# Side-chain replacements in a minibinder against a DUF6694 family lipoprotein

The surface that the binder covers on this target, a DUF6694 family lipoprotein from Alcanivorax, is a largely hydrophobic face formed by several helices and a short loop, with charged and polar residues around its rim. The 73-residue minibinder lays two helices and their connecting loop across it.

Target sequence, possibly a single domain of the protein: MKGCVRLLFMMVALWLAGCAGPRIDGTSEESLLQTIDQVRASLPEDLHSQFNEALMLVAFSQIGQEYVAATSPEELAAAAEQVRSGLDSLSANQILRQARAIRAREQKMKSRESHRETP

Starting binder sequence: DKKKELVNAIKKLFKFFFKLFGGSFDLEYMKRLMRRFVRRVFKAFGLSEEEIEEAEEELEEFIDELEEEANNQ

The predicted pose of the binder on its target:
């Protein structure tokens, strides 16, 4: 029965290795695309759809309200660098967590707007 | 010409996003996010609703072209 604790530690270590595994390398477009595939593959297959949605949400957030408020066509054309920089060094779980935070902020803003407009 | 520069800049950005997501991603979800993004950007630049709608149609056609190119490779 004492082997169950060691087995549990090995299973946790495998999960931590997955969480501490591949990270996005945003230093170039080619490295970004390649490491996104690696990071996605580190997740169970049933989470790949959730990861894809989370990745898109996080990527769009890098060029969100603050960037748009300061925009010119030149700054907008450079948005890909902002996305690469913002995704750099993120793991799969960090992307999923950031997407949850973004969704929560958007829901909170929608709830606040509804309260302000309710007579 | 500011509108044309904005559309071209957004096309480069969509091409970049399509490389990130297009092979493993729900195209309709990508179009929906891109539509929200385009409206926020063009409104910030002061474009009219008519100009925004024209740009959205052009950009959606561009996304469809990117998908067809990816399928032909």
């Amino acid at each position: 029965m004492k082997g169950c604790v060691r087995l549990l530690f090995m299973m946790v270590a495998l999960w931590l290795a997955g969480c501490a595994g591949p990270r996005i390398d945003g230093t170039s477009e080619e490295s970004l695309l390649q490491t996104i595939d690696q990071v996605r593959a580190s997740l169970p297959e049933d989470l790949h759809s959730q990861f894809n949605e989370a990745l898109m949400l996080v990527a769009f957030s890098q060029i969100g309200q603050e960037y748009v408020a300061a925009t010119s066509p030149e700054e907008l054309a450079a948005a890909a660098e902002q996305v690469r920089s913002g995704l750099d060094s993120l793991s799969a779980n960090q992307i999923l967590r950031q997407a949850r935070a973004i969704r929560a902020r958007e829901q909170k803003m929608k709830s606040r707007e509804s309260h302000r407009e309710t007579p | 010409d500011k509108k044309k520069e904005l559309v071209n800049a957004i096309k480069k950005l969509f091409k970049f996003f399509f490389k990130l997501f297009g092979g493993s991603f729900d195209l309709e979800y990508m179009k929906r996010l891109m539509r929200r993004f385009v409206r926020r950007v063009f409104k910030a630049f002061g474009l009219s609703e008519e100009e925004i709608e024209e740009a959205e149609e052009e950009l959606e056609e561009f996304i469809d072209e990117l998908e067809e190119e990816a399928n032909n490779q």

All structures and outcomes here are computed rather than measured, and each effect comes from comparing predicted interfaces. Every candidate is built on the current lead, initially the starting design, and is judged against it.

## 1. A9->L

Binder A9, in the first helix, rests against target L76 and A77. The binder with A9->L should bind less avidly than the current lead. The model finds no reliable placement for it, so its contacts are unknown, but leucine may be too large for a spot where the helices approach closely. Alanine stays.

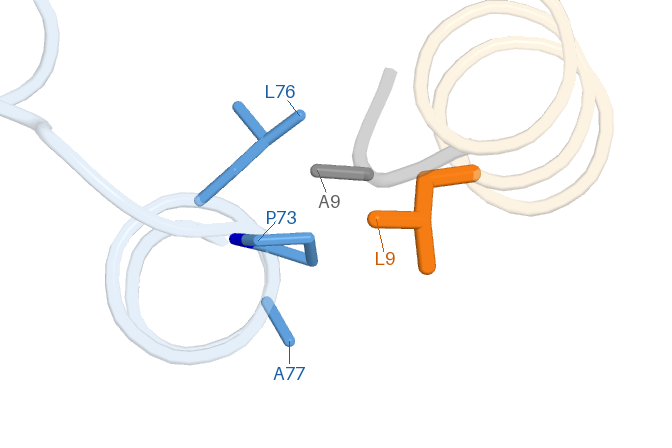
A9->L near target P73, L76 and A77, with the old side chain in gray, the new one in orange and target residues in blue. These views use one predicted model apiece and draw its polar contacts as dashes; the text goes by what most predictions agree on, which may be fewer bonds.

## 2. F21->L and Y29->L

Binder F21, at the end of the first helix, contacts target L55 and M56, while Y29, in the second helix, also meets M56. What this double replacement does to predicted binding is improve it, and the candidate becomes the current lead.

L21 now lies against target N52 and M56, and L29 against target E53. Binder L20 gains a backbone hydrogen bond to target R40, while binder S24 loses its bond to target N52. Smaller side chains may relieve crowding around M56, though neither replacement can be credited alone.

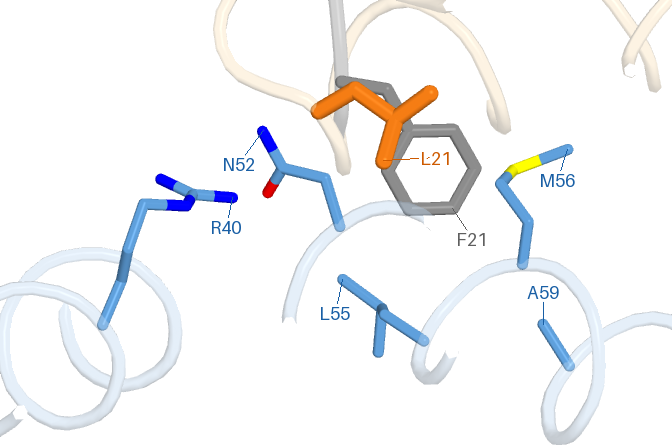
F21->L with target R40, N52, L55, M56 and A59.

## 3. L13->W and K19->Q

In the binder's first helix, L13 sits among target I63, A79 and A80, and K19 forms a salt bridge with target E29 while touching target L33. The prediction flags this pair for a possible large affinity loss, and both replacements are dropped.

No dependable bound arrangement emerges. Tryptophan could overfill the leucine's site, and glutamine cannot form the salt bridge, so either or both may be responsible.

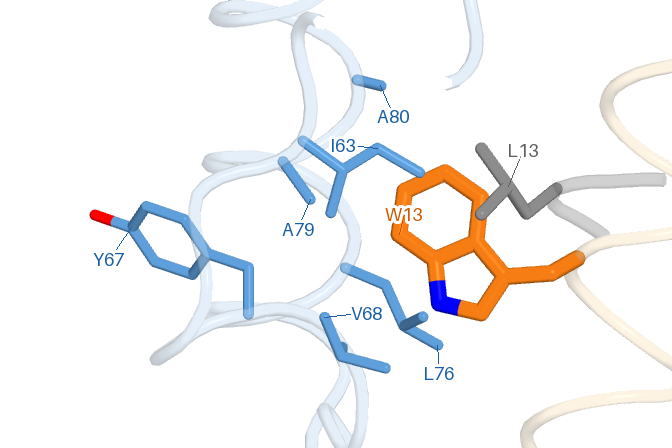
L13->W with target I63, Y67, V68, L76, A79 and A80.

## 4. F17->I

Binder F17 projects from the first helix into the middle of the face, touching target M56, A59, F60, I63 and V83. With F17->I, the binder is expected to bind more avidly than the current lead, and the replacement is kept.

I17 retains only the contact with target F60. However, binder L21 now reaches target L55, binder F25 meets target M56, and binder S24 recovers its backbone hydrogen bond to target N52. The ring may have been keeping its neighbors from settling onto the target despite its own extensive contacts.

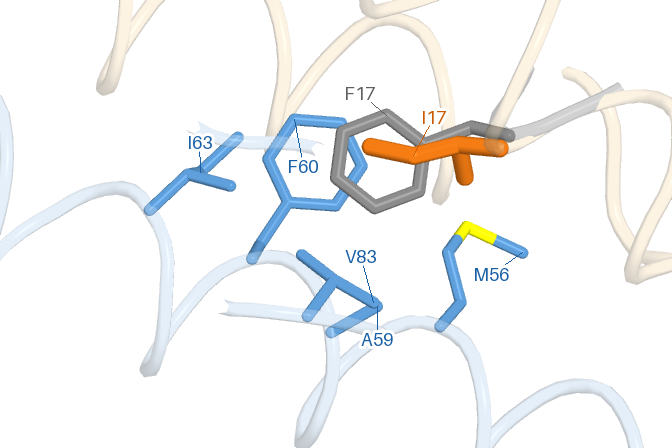
F17->I with target M56, A59, F60, I63 and V83.

## 5. S24->D

S24, in the binder's loop, makes a backbone hydrogen bond to target N52. The modelled effect of S24->D is to improve binding, so it is carried forward.

D24 keeps that bond, and binder L21 adds a backbone bond to the same asparagine, although binder D26 now approaches the like-charged target E53. Aspartate often stabilizes turns and may hold this loop in a shape that suits N52.

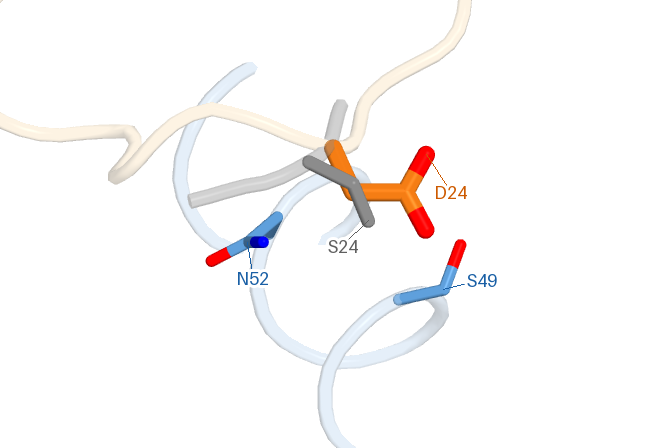
S24->D with target S49 and N52.

## 6. I10->L

Binder I10, in the first helix, leans on target L76. The replacement I10->L is flagged for a large predicted affinity gain and joins the current lead.

L10 touches the same target leucine, and binder V41 loses a contact with target Y67, so the contacts do not explain the gain. Leucine favors helices more than β-branched isoleucine does, and it may also fit L76 more closely.

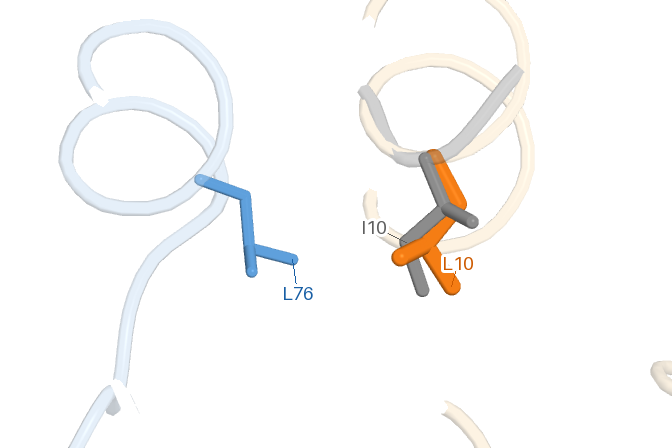
I10->L with target L76.

## 7. D26->K

D26, in the binder's loop, lies against target E53, placing negative charges close together. The binder with D26->K should bind far less avidly than the current lead, so aspartate stays.

K26 hydrogen-bonds to target S49 and touches S49, E53 and M56, while binder V41 separates from target L76. The local contacts look favorable and do not account for the result. Aspartate may be needed to shape the loop or cap the start of the second helix.

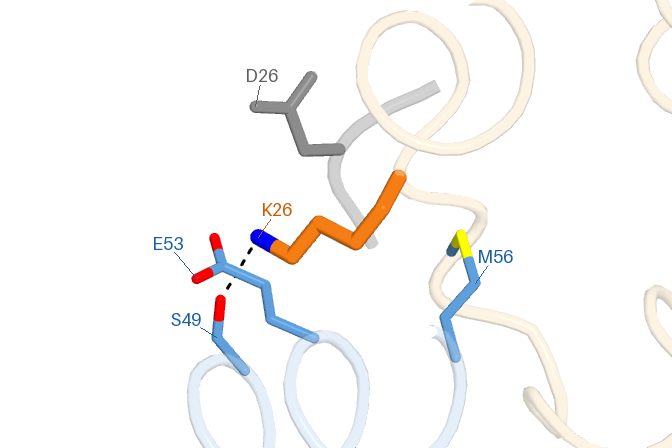
D26->K with target S49, E53 and M56.

## 8. D24->M

Binder D24 holds the loop to target N52 through a backbone hydrogen bond. What D24->M does to predicted binding is reduce it sharply, and it is not adopted.

The backbone bond survives and binder L21 gains side contact with N52, but binder M30 loses target F60. Serine, aspartate and methionine all allow the bond, so their differences probably arise from loop conformation, with a short polar side chain preferred.

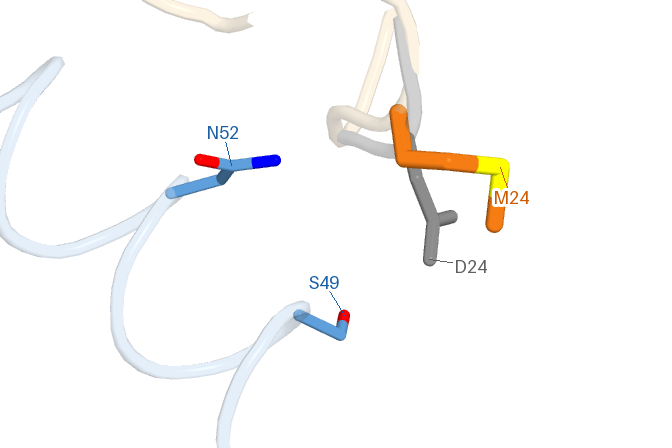
D24->M with target S49 and N52.

## 9. M30->W and R40->N

In the binder's second helix, M30 contacts target M56 and F60, and R40 only grazes target G64 and V68. This pair draws a flag for a large predicted affinity loss, and the current lead stands.

W30 touches the same residues as methionine, while N40 makes no consistent contact with the target. Binder I17 loses target F60, and binder L21 loses its backbone bond to target N52. The bulky indole may displace its neighbors, but the loss of arginine could matter as well.

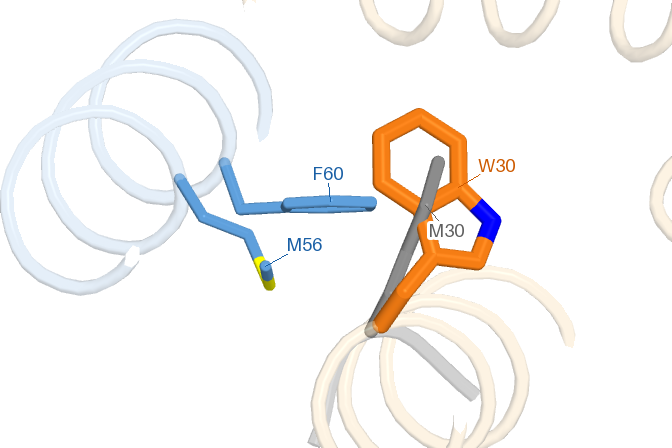
M30->W with target M56 and F60.

## 10. F16->I

Binder F16, in the first helix, nestles among target E29, L32, A80, V83 and R84. With F16->I, the binder is expected to bind much less avidly than the current lead, and the replacement is discarded.

I16 merely brushes target A80. Isoleucine apparently lacks the reach and flat surface to fill this site.

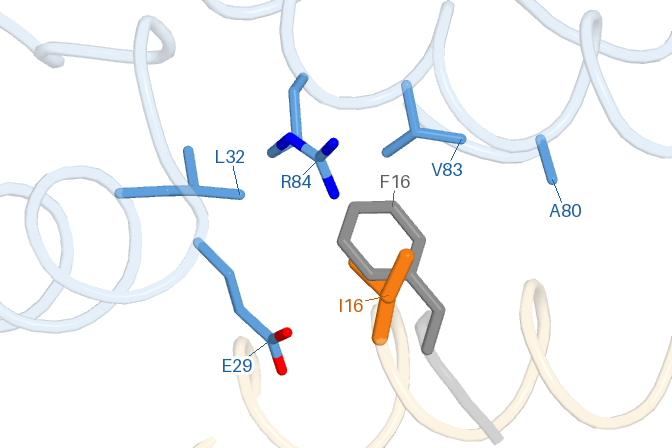
F16->I with target E29, L32, A80, V83 and R84.

## 11. F16->Y

Here the same binder phenylalanine, with its contacts to target E29, L32, A80, V83 and R84, gains a hydroxyl group. The computed effect of F16->Y is to reduce binding greatly, so phenylalanine stays.

Y16 keeps target E29, A80 and V83 but loses L32 and R84. The hydroxyl probably shifts the ring out of place. Together with the isoleucine result, this suggests a site closely matched to phenylalanine.

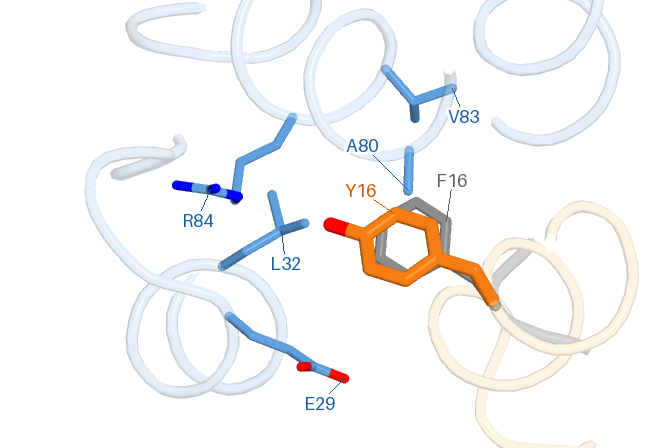
F16->Y with target E29, L32, A80, V83 and R84.

## 12. L33->K

Binder L33, in the second helix, covers target M56, L57 and F60. The prediction flags L33->K as probably neutral for affinity, and the current lead keeps leucine.

K33 still lies along target L57 and F60, gives up M56 and forms a salt bridge with target E106. The new charge pair may roughly offset the lost hydrophobic contact.

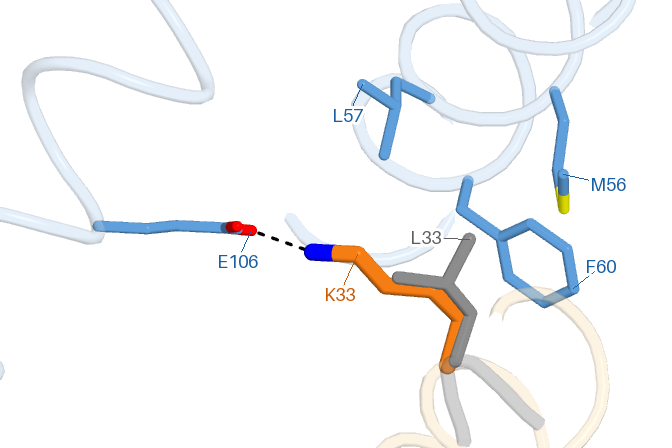
L33->K with target M56, L57, F60 and E106.

## 13. F45->N

F45, at the end of the binder's second helix, rests on target loop residues T71 and S72. The binder with F45->N should bind more avidly than the current lead, and it takes over that role.

N45 hydrogen-bonds to the backbone of target T71. Binder L6 gains contact with target S72, while binder F37 loses target Y67. A small amide plausibly suits this polar loop better than a hydrophobic ring does.

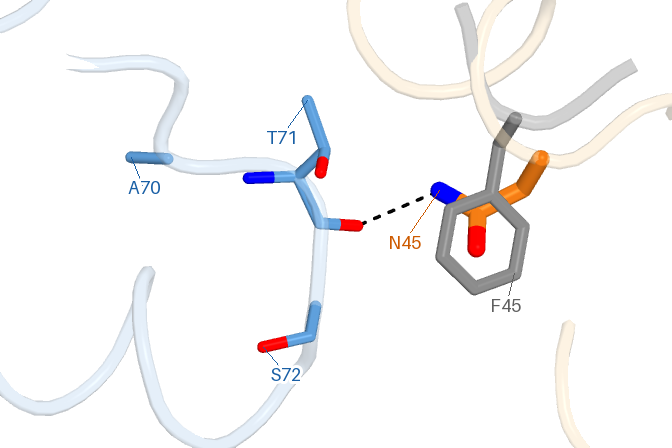
F45->N with target A70, T71 and S72.

## 14. G22->E

G22, in the binder's loop, makes only glancing contact with target R40. What G22->E does to modelled binding is reduce it, so glycine is retained.

E22 forms a salt bridge with target R40 and a backbone hydrogen bond to target N52, but it also approaches the negatively charged target D37, and binder L21 loses its own bond to N52. Repulsion and the loss of glycine's backbone freedom may outweigh the new interactions.

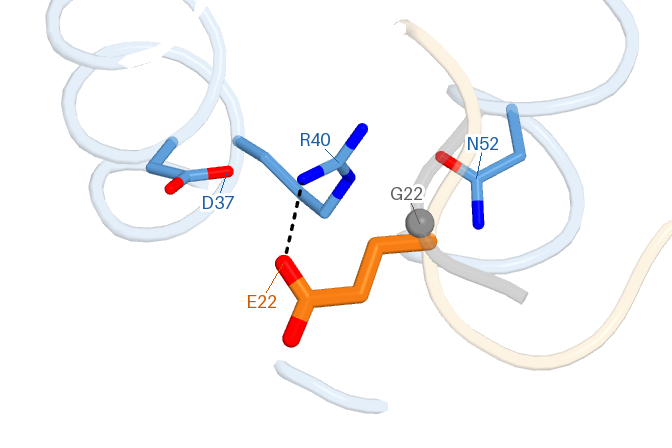
G22->E with target D37, R40 and N52.

## 15. M30->F

Binder M30 lies against target M56 and F60. The flag on M30->F is for essentially no change in predicted affinity, and methionine stays.

F30 makes the same contacts, so the site appears to accept either hydrophobic side chain. This does not settle whether the larger tryptophan caused the loss in candidate 9.

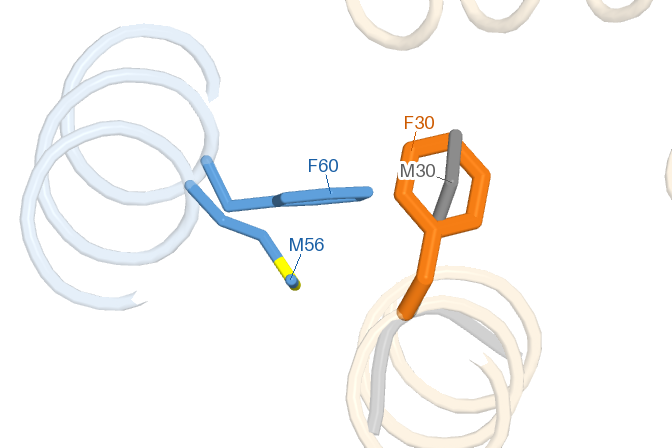
M30->F with target M56 and F60.

## 16. E5->D

Binder E5, near the start of the first helix, only skims target P73. With E5->D, the binder should bind about as avidly as the current lead, which remains unchanged.

D5 touches P73 just as lightly. Shortening a peripheral side chain while keeping its charge probably alters little.

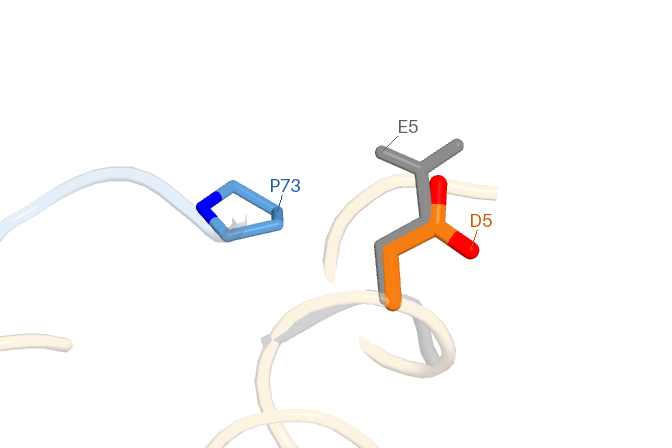
E5->D with target P73.

## The best design

Candidate 13 is the best overall, with a confidently modelled interface and predicted binding far better than the starting design's. It carries I10->L, F17->I, F21->L, S24->D, Y29->L and F45->N.

Final binder sequence: DKKKELVNALKKLFKFIFKLLGGDFDLELMKRLMRRFVRRVFKANGLSEEEIEEAEEELEEFIDELEEEANNQ

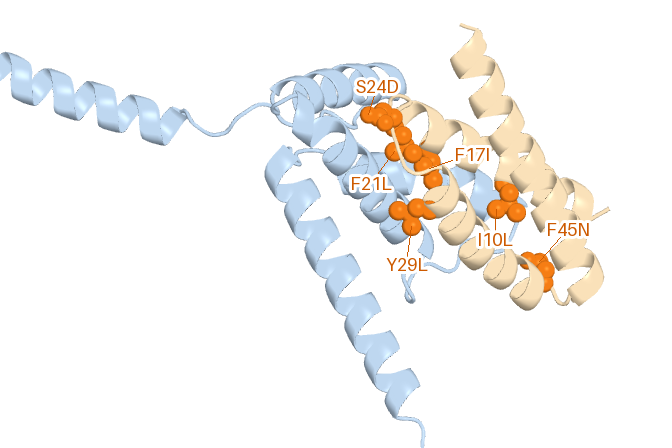
The final complex, with the target in pale blue, the binder in pale orange and side chains that differ from the start as orange spheres.

## What the predictions favor against this target

The predictions favor a hydrophobic center built mostly from medium-sized side chains. On the binder's first helix, this means alanine at 9 and leucine at 10 against target L76, and isoleucine at 17 against target F60. Binder position 16 needs phenylalanine beside target L32, A80 and V83. Leucines at binder 21 and 29, tested only together, suit the area around target M56. Binder 30 accepts methionine or phenylalanine, and 33 accepts leucine or lysine.

At the rim, the models prefer a binder loop with glycine at 22 and aspartates at 24 and 26, attached to target N52 through backbone hydrogen bonds from L21 and D24. They also prefer asparagine at binder 45, bonded to the backbone of target T71. Binder L13, K19 and R40 are prudent to keep, although none was replaced alone.

The predictions argue against leucine at binder 9, isoleucine or tyrosine at 16, and long side chains in place of G22, D24 or D26. An added salt bridge or a longer list of contacts is not enough to improve predicted binding on this surface, where the fit of neighboring residues appears to matter as much.